Side-chain replacements in a minibinder against a DUF924 protein

The target is a DUF924 domain-containing protein from Pseudomonadota: MTNRIEDILQFWFGYFPTPYTPDKTKKDMWFANGSAYDSDIFIQFGLDYEKAINGELDHWVDSYRGRLALIILLDQFSRHIHRGSAQAFAQDEKAQVLCVEGIGAGDDGKCHAIERSFFYLPLEHAENLDKQNLCIKAYEQLVNDVPEAYQKHFEVTLSFAKSHHFVIEKFGRFPELNEILGRDSTAEELAFIASGKYSFL

The starting binder has 85 residues: MEEFEKLEFTLSDKTKRKMKKHMSEVAGGDEDVEKLIDEFLSKPVISPGDRFELAAQVGSLGKEKKRVAKRLVGIFVMYQMFDDD

The predicted pose of the binder on its target:
Amino acid sequence: MTNRIEDILQFWFGYFPTPYTPDKTKKDMWFANGSAYDSDIFIQFGLDYEKAINGELDHWVDSYRGRLALIILLDQFSRHIHRGSAQAFAQDEKAQVLCVEGIGAGDDGKCHAIERSFFYLPLEHAENLDKQNLCIKAYEQLVNDVPEAYQKHFEVTLSFAKSHHFVIEKFGRFPELNEILGRDSTAEELAFIASGKYSFL
Amino acid sequence: MEEFEKLEFTLSDKTKRKMKKHMSEVAGGDEDVEKLIDEFLSKPVISPGDRFELAAQVGSLGKEKKRVAKRLVGIFVMYQMFDDD
């Protein structure tokens, strides 16, 4: 009997060298070359992902580890498994609900600082200003909870959240997603997309 | 410029050399991309907003360069977050 929650979390986060620093072996997957991992994610976790979208793993919220694993499945693995498709984003609202409810339950505060940064990432993806406001507040608190020597990493994370917040405040949605989601762009959105500023893809 | 775009970083020469090597691998011998990488890394202070300008400049070289632009930004973010040389 395998522990699927811990298998997912081990794959995504690896081994933390300190309470405030990431496993450096994961930086390529997270930032530089994520598409290279799409096949491995599908092969190893595609069944867990399908169970999560069908509600079969909803009881995982009974622990903060299970909630975080669900967030990773629905927010991050969805983007790997469905890269280039609208389906990559189809679970975003469920991941956002898991995040909001988890904050209310204090589950985020039980996480490692790096885990906590991914716990909030569904809110950064939200096409909803209230969730974007909560996202900023959550990342600001994370920076404040981390010793000064380690804050730089989380200040960068907060700056990404502020960039996303700016776009939602301006347009109410991410104009870059309009084409893949089958949404018509306004003239202002087309100009914004053409500028290349705040491109998250 | 938005306030959050003004968060400033001073990158060590060692980090800049590592970033240059990694970004050049992604550039794949494209001299125009290499020139933009060099201009980006020559800045005495680099902010999060500077990555958007790099992406826009590389993307302006052609539609096929959008994937390159995305990867260059990802490399910058990686070194910005994992600056431990």

The site combines exposed nonpolar target residues, including Phe31, Val156, Phe160 and Phe166, with flanking lysines and a loop running from Gly196 to Phe200. The binder meets it with its third and fourth helices and both terminal loops. All structures and binding effects described here are computed predictions, not measurements. Each variant is built on the best design so far, called the incumbent.

The binder bearing p.Gly74Leu is predicted to engage the target about as tightly as the starting design, which remains the incumbent. In the fourth helix, Gly74 only grazes target Phe31 and Ala32. Leucine rests against that phenylalanine, but binder Phe52 loses contact with target Ser163, so the changes may offset each other.

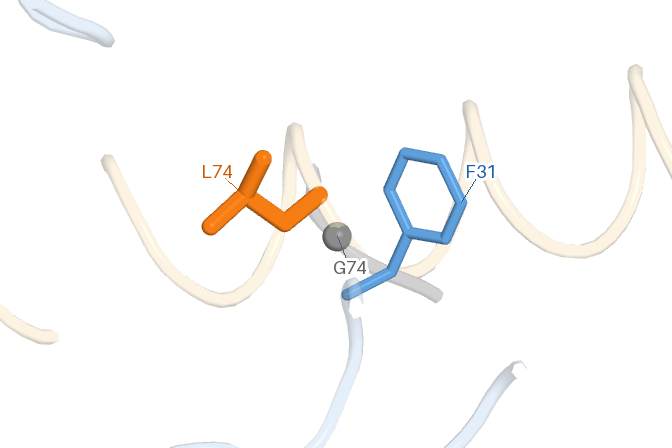
The p.Gly74Leu replacement, with the old residue in gray, the new one in orange and target Phe31 in blue. In every panel, a dashed line is a polar contact in that particular model; the text counts only contacts that most of the models share.

If p.Leu7Pro is made, binding is expected to be poorer. Leu7, in the binder's N-terminal loop, lies against target Glu155. The proline variant cannot be placed reliably on the target, perhaps because its ring restricts the backbone and lacks leucine's reach.

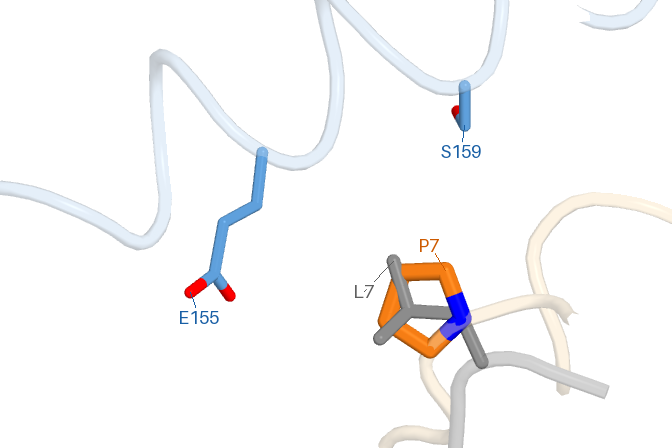
The p.Leu7Pro replacement beside target Glu155 and Ser159.

Next comes p.Lys70Arg, whose modelled binding is on par with the incumbent's. Either side chain reaches from the fourth helix to target Leu201, although arginine loses the hydrogen bond to its backbone. Both put a positive charge near target Arg83, so any repulsion presumably persists. Lysine stays.

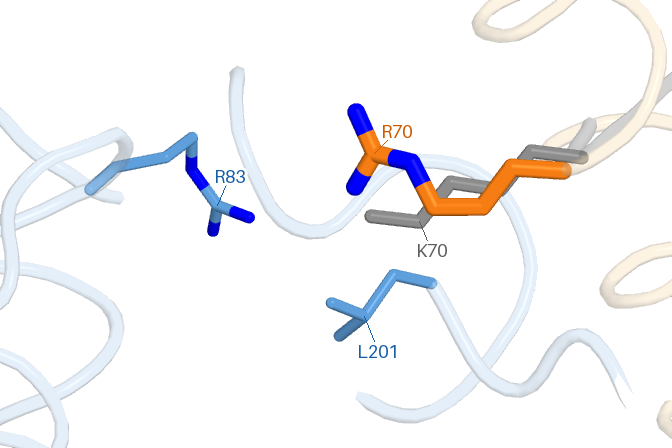
The p.Lys70Arg replacement with target Arg83 and Leu201.

Set p.Arg51Val against the incumbent, and the two are predicted to bind about equally. Arg51, in the third helix, leans on target Phe160, whereas valine makes no lasting contact. Compensation may come from elsewhere: binder Val73 now meets that ring, and binder Glu5 forms a salt bridge with target Lys197. The incumbent stands.

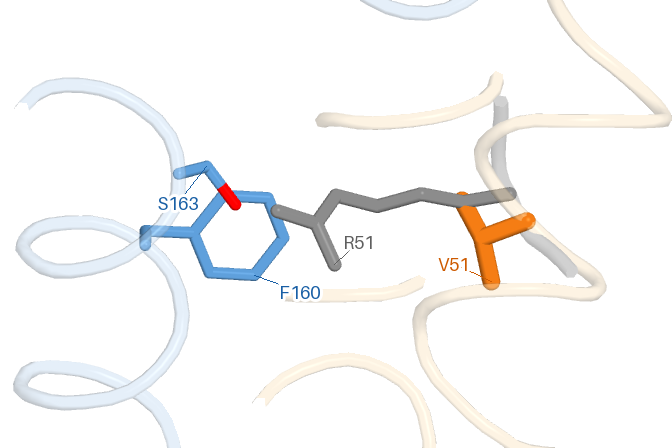
The p.Arg51Val replacement near target Phe160 and Ser163.

For p.Val77Leu, predicted affinity is essentially unaltered. Val77, in the fourth helix, touches target Phe31 and Phe160, while leucine keeps only the former. A larger nonpolar side chain seems tolerable against these rings without adding anything, and valine is retained.

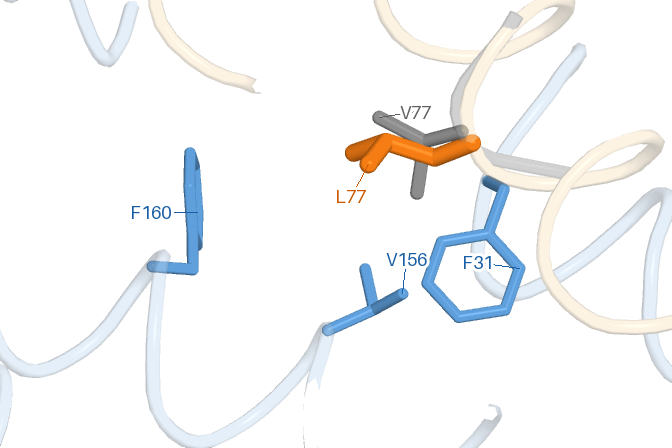
The p.Val77Leu replacement among target Phe31, Val156 and Phe160.

The binder bearing p.Lys70Arg and p.Met78Tyr is predicted to engage the target less tightly than the incumbent. In the fourth helix, Lys70 contacts target Leu201 and Met78 contacts target Lys27, but the variant yields no dependable arrangement to compare. Since p.Lys70Arg alone is neutral, suspicion falls on the rigid, bulky tyrosine or on the combination.

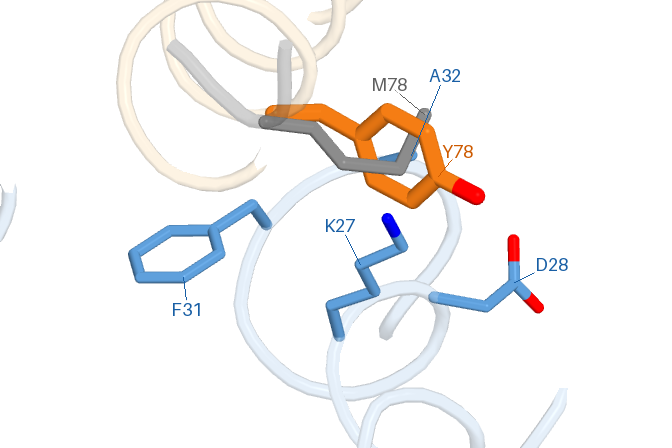
The p.Met78Tyr replacement with target Lys27, Asp28, Phe31 and Ala32.

If p.Phe52Met is made, binding is expected to be comparable. From the third helix, Phe52 nestles against target Ser163, Tyr198 and Phe200, whereas methionine contacts target Lys197 and Tyr198. A flexible hydrophobic chain can apparently stand in for the ring, though the incumbent keeps phenylalanine.

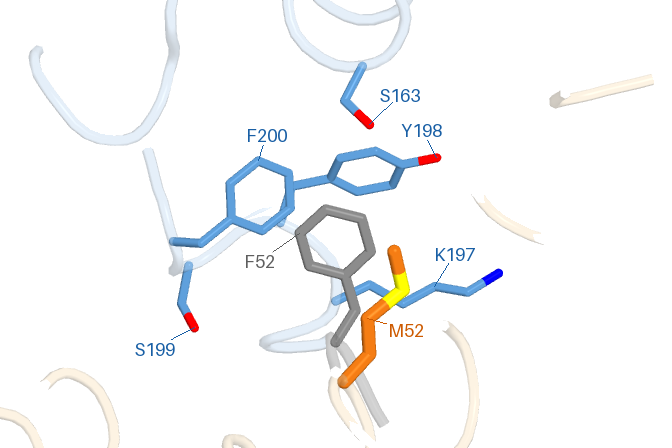
The p.Phe52Met replacement beside target Ser163, Lys197, Tyr198 and Phe200.

In the case of p.Gln80Val, computed binding is stronger than the incumbent's. Gln80, at the end of the fourth helix, lies on target Val156. Valine gives up that contact, and its backbone hydrogen-bonds to target Lys152. The smaller side chain may let the main chain settle more favorably. Meanwhile, binder Met1 takes over from Glu2 against target Phe166. This variant becomes the incumbent.

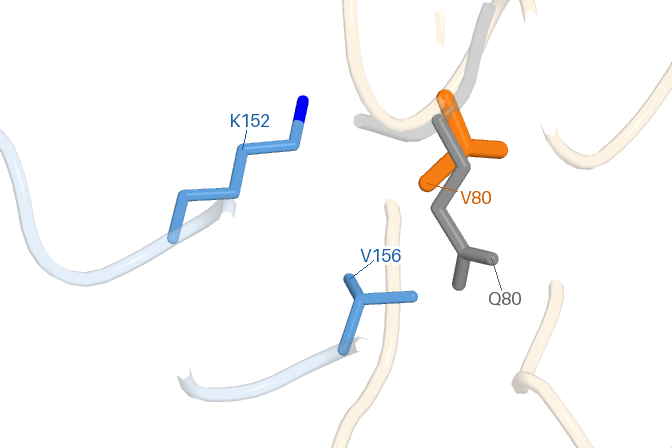
The p.Gln80Val replacement with target Lys152 and Val156.

Set p.Ala56Gln against this new incumbent, and the variant is predicted to bind more weakly. Ala56, in the third helix, just brushes target Ser195 and Gly196. With glutamine, no trustworthy complex emerges, possibly because there is little room so near the target's backbone.

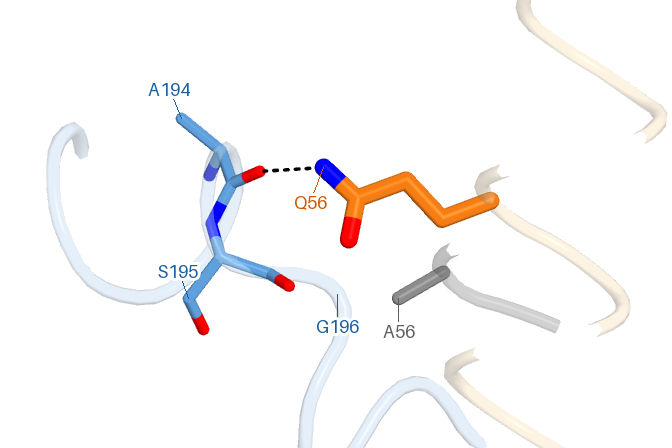
The p.Ala56Gln replacement near target Ala194, Ser195 and Gly196.

For p.Ala56Thr together with p.Arg71Lys, predicted affinity is compromised. Threonine keeps only alanine's faint contact with target Gly196. In the fourth helix, Arg71 hydrogen-bonds to the backbone of target Ala32, whereas lysine merely skims target Asn33. The lost bond, the branched threonine or both could be responsible, and neither replacement is kept.

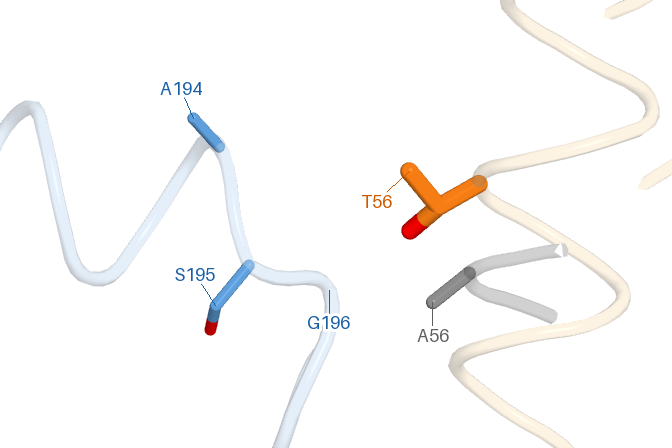
The p.Ala56Thr replacement near target Ala194, Ser195 and Gly196.

The binder bearing p.Val77Met is modelled as engaging the target about as tightly as the incumbent. Methionine keeps target Phe160 and lets go of target Phe31, the reverse of leucine's behavior. Nonpolar character may matter more here than exact shape. Valine again stays.

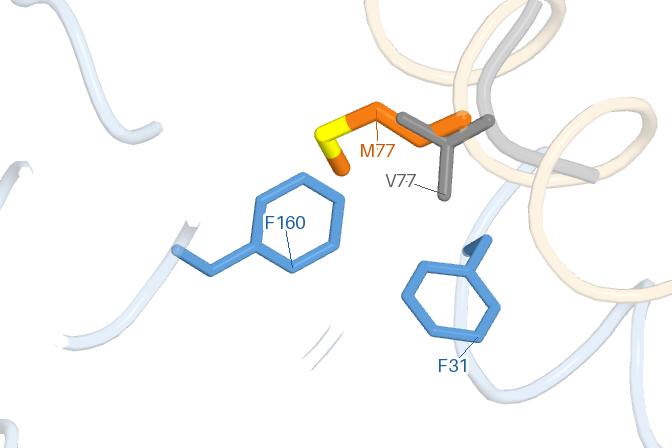
The p.Val77Met replacement with target Phe31 and Phe160.

If p.Leu7Arg is made, binding is expected to be poorer. In the incumbent, Leu7 sits against target Glu155 and Val156; with arginine, the binder's placement is uncertain. One might expect a salt bridge to the glutamate, but this result and the proline result suggest that leucine's nonpolar fit matters more.

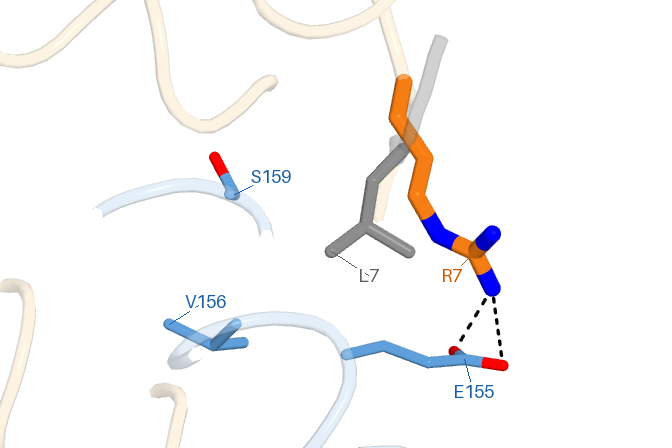
The p.Leu7Arg replacement beside target Glu155, Val156 and Ser159.

Next is p.Gly74Arg, whose predicted binding is on par with the incumbent's. Like glycine, arginine makes only glancing contacts, here with target Phe31 and Leu201. Binder Lys70 and Arg71 lose their hydrogen bonds to the target's backbone, while binder Val80 gains contact with target Val156. Neither larger residue at position 74 offers a net benefit, so glycine remains.

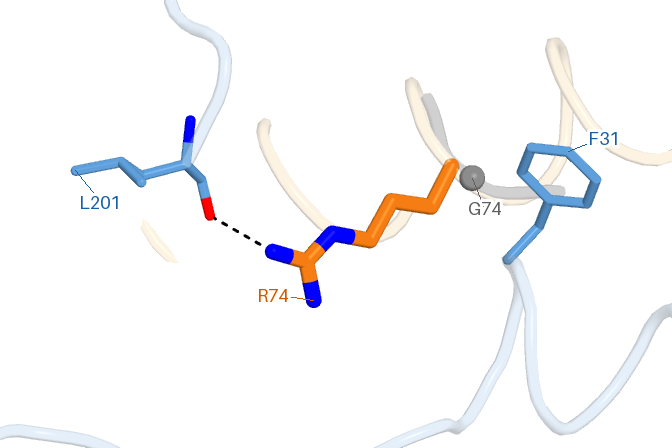
The p.Gly74Arg replacement with target Phe31 and Leu201.

Set the variant carrying p.Arg51Leu and p.Lys66Arg against the incumbent, and it is predicted to bind far more tightly. Leu51 gives up arginine's contact with target Phe160. In the fourth helix, Arg66 reaches target Ile193, where lysine had no stable partner.

The binder also shifts on the site. Its Phe52 now meets target Phe160, its Lys70 meets target Phe200, and its Lys63 forms a salt bridge with target Glu179, while some contacts with target Ser163 and Phe166 disappear. This reseating plausibly explains the gain, but neither replacement is tested alone, so neither can claim it. Both pass into the new incumbent.

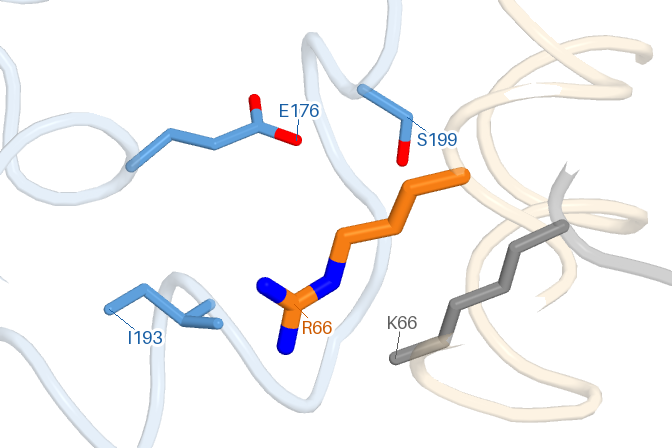
The p.Lys66Arg replacement among target Glu176, Ile193 and Ser199.

For p.Pro48Leu, predicted affinity is greatly improved. In the third helix, proline and leucine alike scarcely reach target Ser159, so local contacts do not explain the result. Farther away, binder Glu2 and Phe4 gain contact with target Phe166, and Phe4 also with target Ser163, although binder Lys70 loses its hydrogen bond to target Leu201. Removing proline may relax the helix and help the N-terminal loop settle. This variant becomes the incumbent.

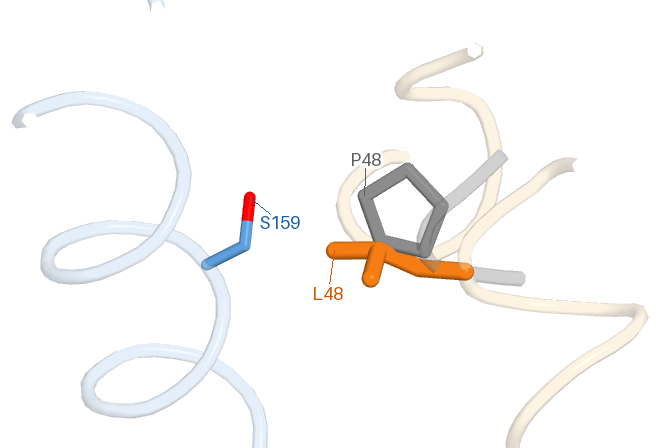
The p.Pro48Leu replacement beside target Ser159.

The binder bearing p.Glu5Asp is predicted to engage the target less tightly than the incumbent. From the N-terminal loop, Glu5 forms a salt bridge with target Lys197 and a hydrogen bond with target Tyr198. Aspartate holds neither. It has the same charge but is one methylene shorter, which suggests that reach is what it lacks.

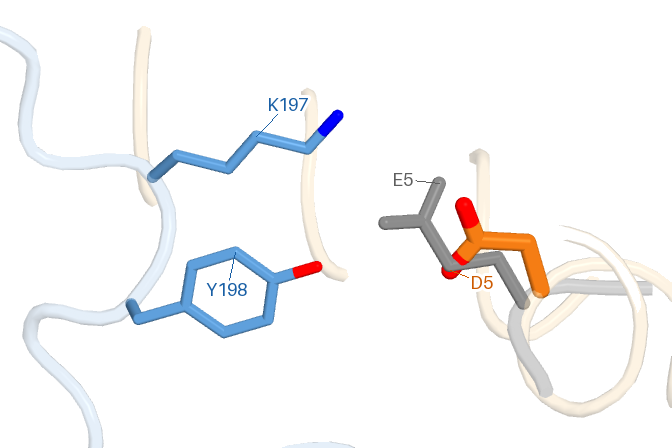
The p.Glu5Asp replacement with target Lys197 and Tyr198.

The best design overall carries p.Pro48Leu, p.Arg51Leu, p.Lys66Arg and p.Gln80Val. It is predicted to bind far better than the starting design, and its interface is modelled with confidence.

Its sequence is: MEEFEKLEFTLSDKTKRKMKKHMSEVAGGDEDVEKLIDEFLSKPVISLGDLFELAAQVGSLGKEKRRVAKRLVGIFVMYVMFDDD

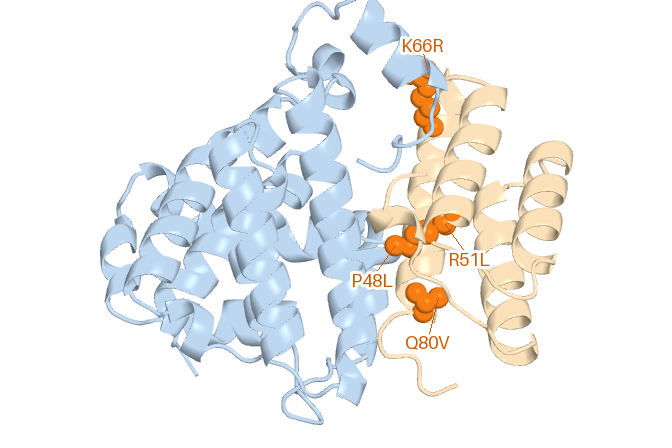
The whole final complex, with the target in pale blue, the binder in pale orange and side chains that differ from the start as orange spheres.

Against this target, the predictions favor a broad nonpolar face. Binder Phe52, Val73 and Val77 cover target Phe160, while binder Val77, Met78 and Met81 gather around target Phe31. Binder Phe82 lies among target Pro22, Ile114 and Phe154, and binder Phe4, Leu7 and Phe9 follow the target helix from Lys152 to Phe166. Around this face, the models favor long charged side chains: Glu5 for target Lys197 and Tyr198, Lys63 for target Glu179, and Arg71 for the backbone of target Ala32.

The predictions also favor valine at binder position 80, leucine at 48, and Leu51 paired with Arg66, residues that may act mainly through how the binder sits. Positions 52 and 77 accept the other hydrophobic residues tried, and extra bulk at 74 brings no advantage. The changes to avoid are proline or arginine at 7, a shorter acid at 5 and glutamine at 56. Tyrosine at 78, threonine at 56 and lysine at 71 also deserve caution, although each is seen only alongside another replacement.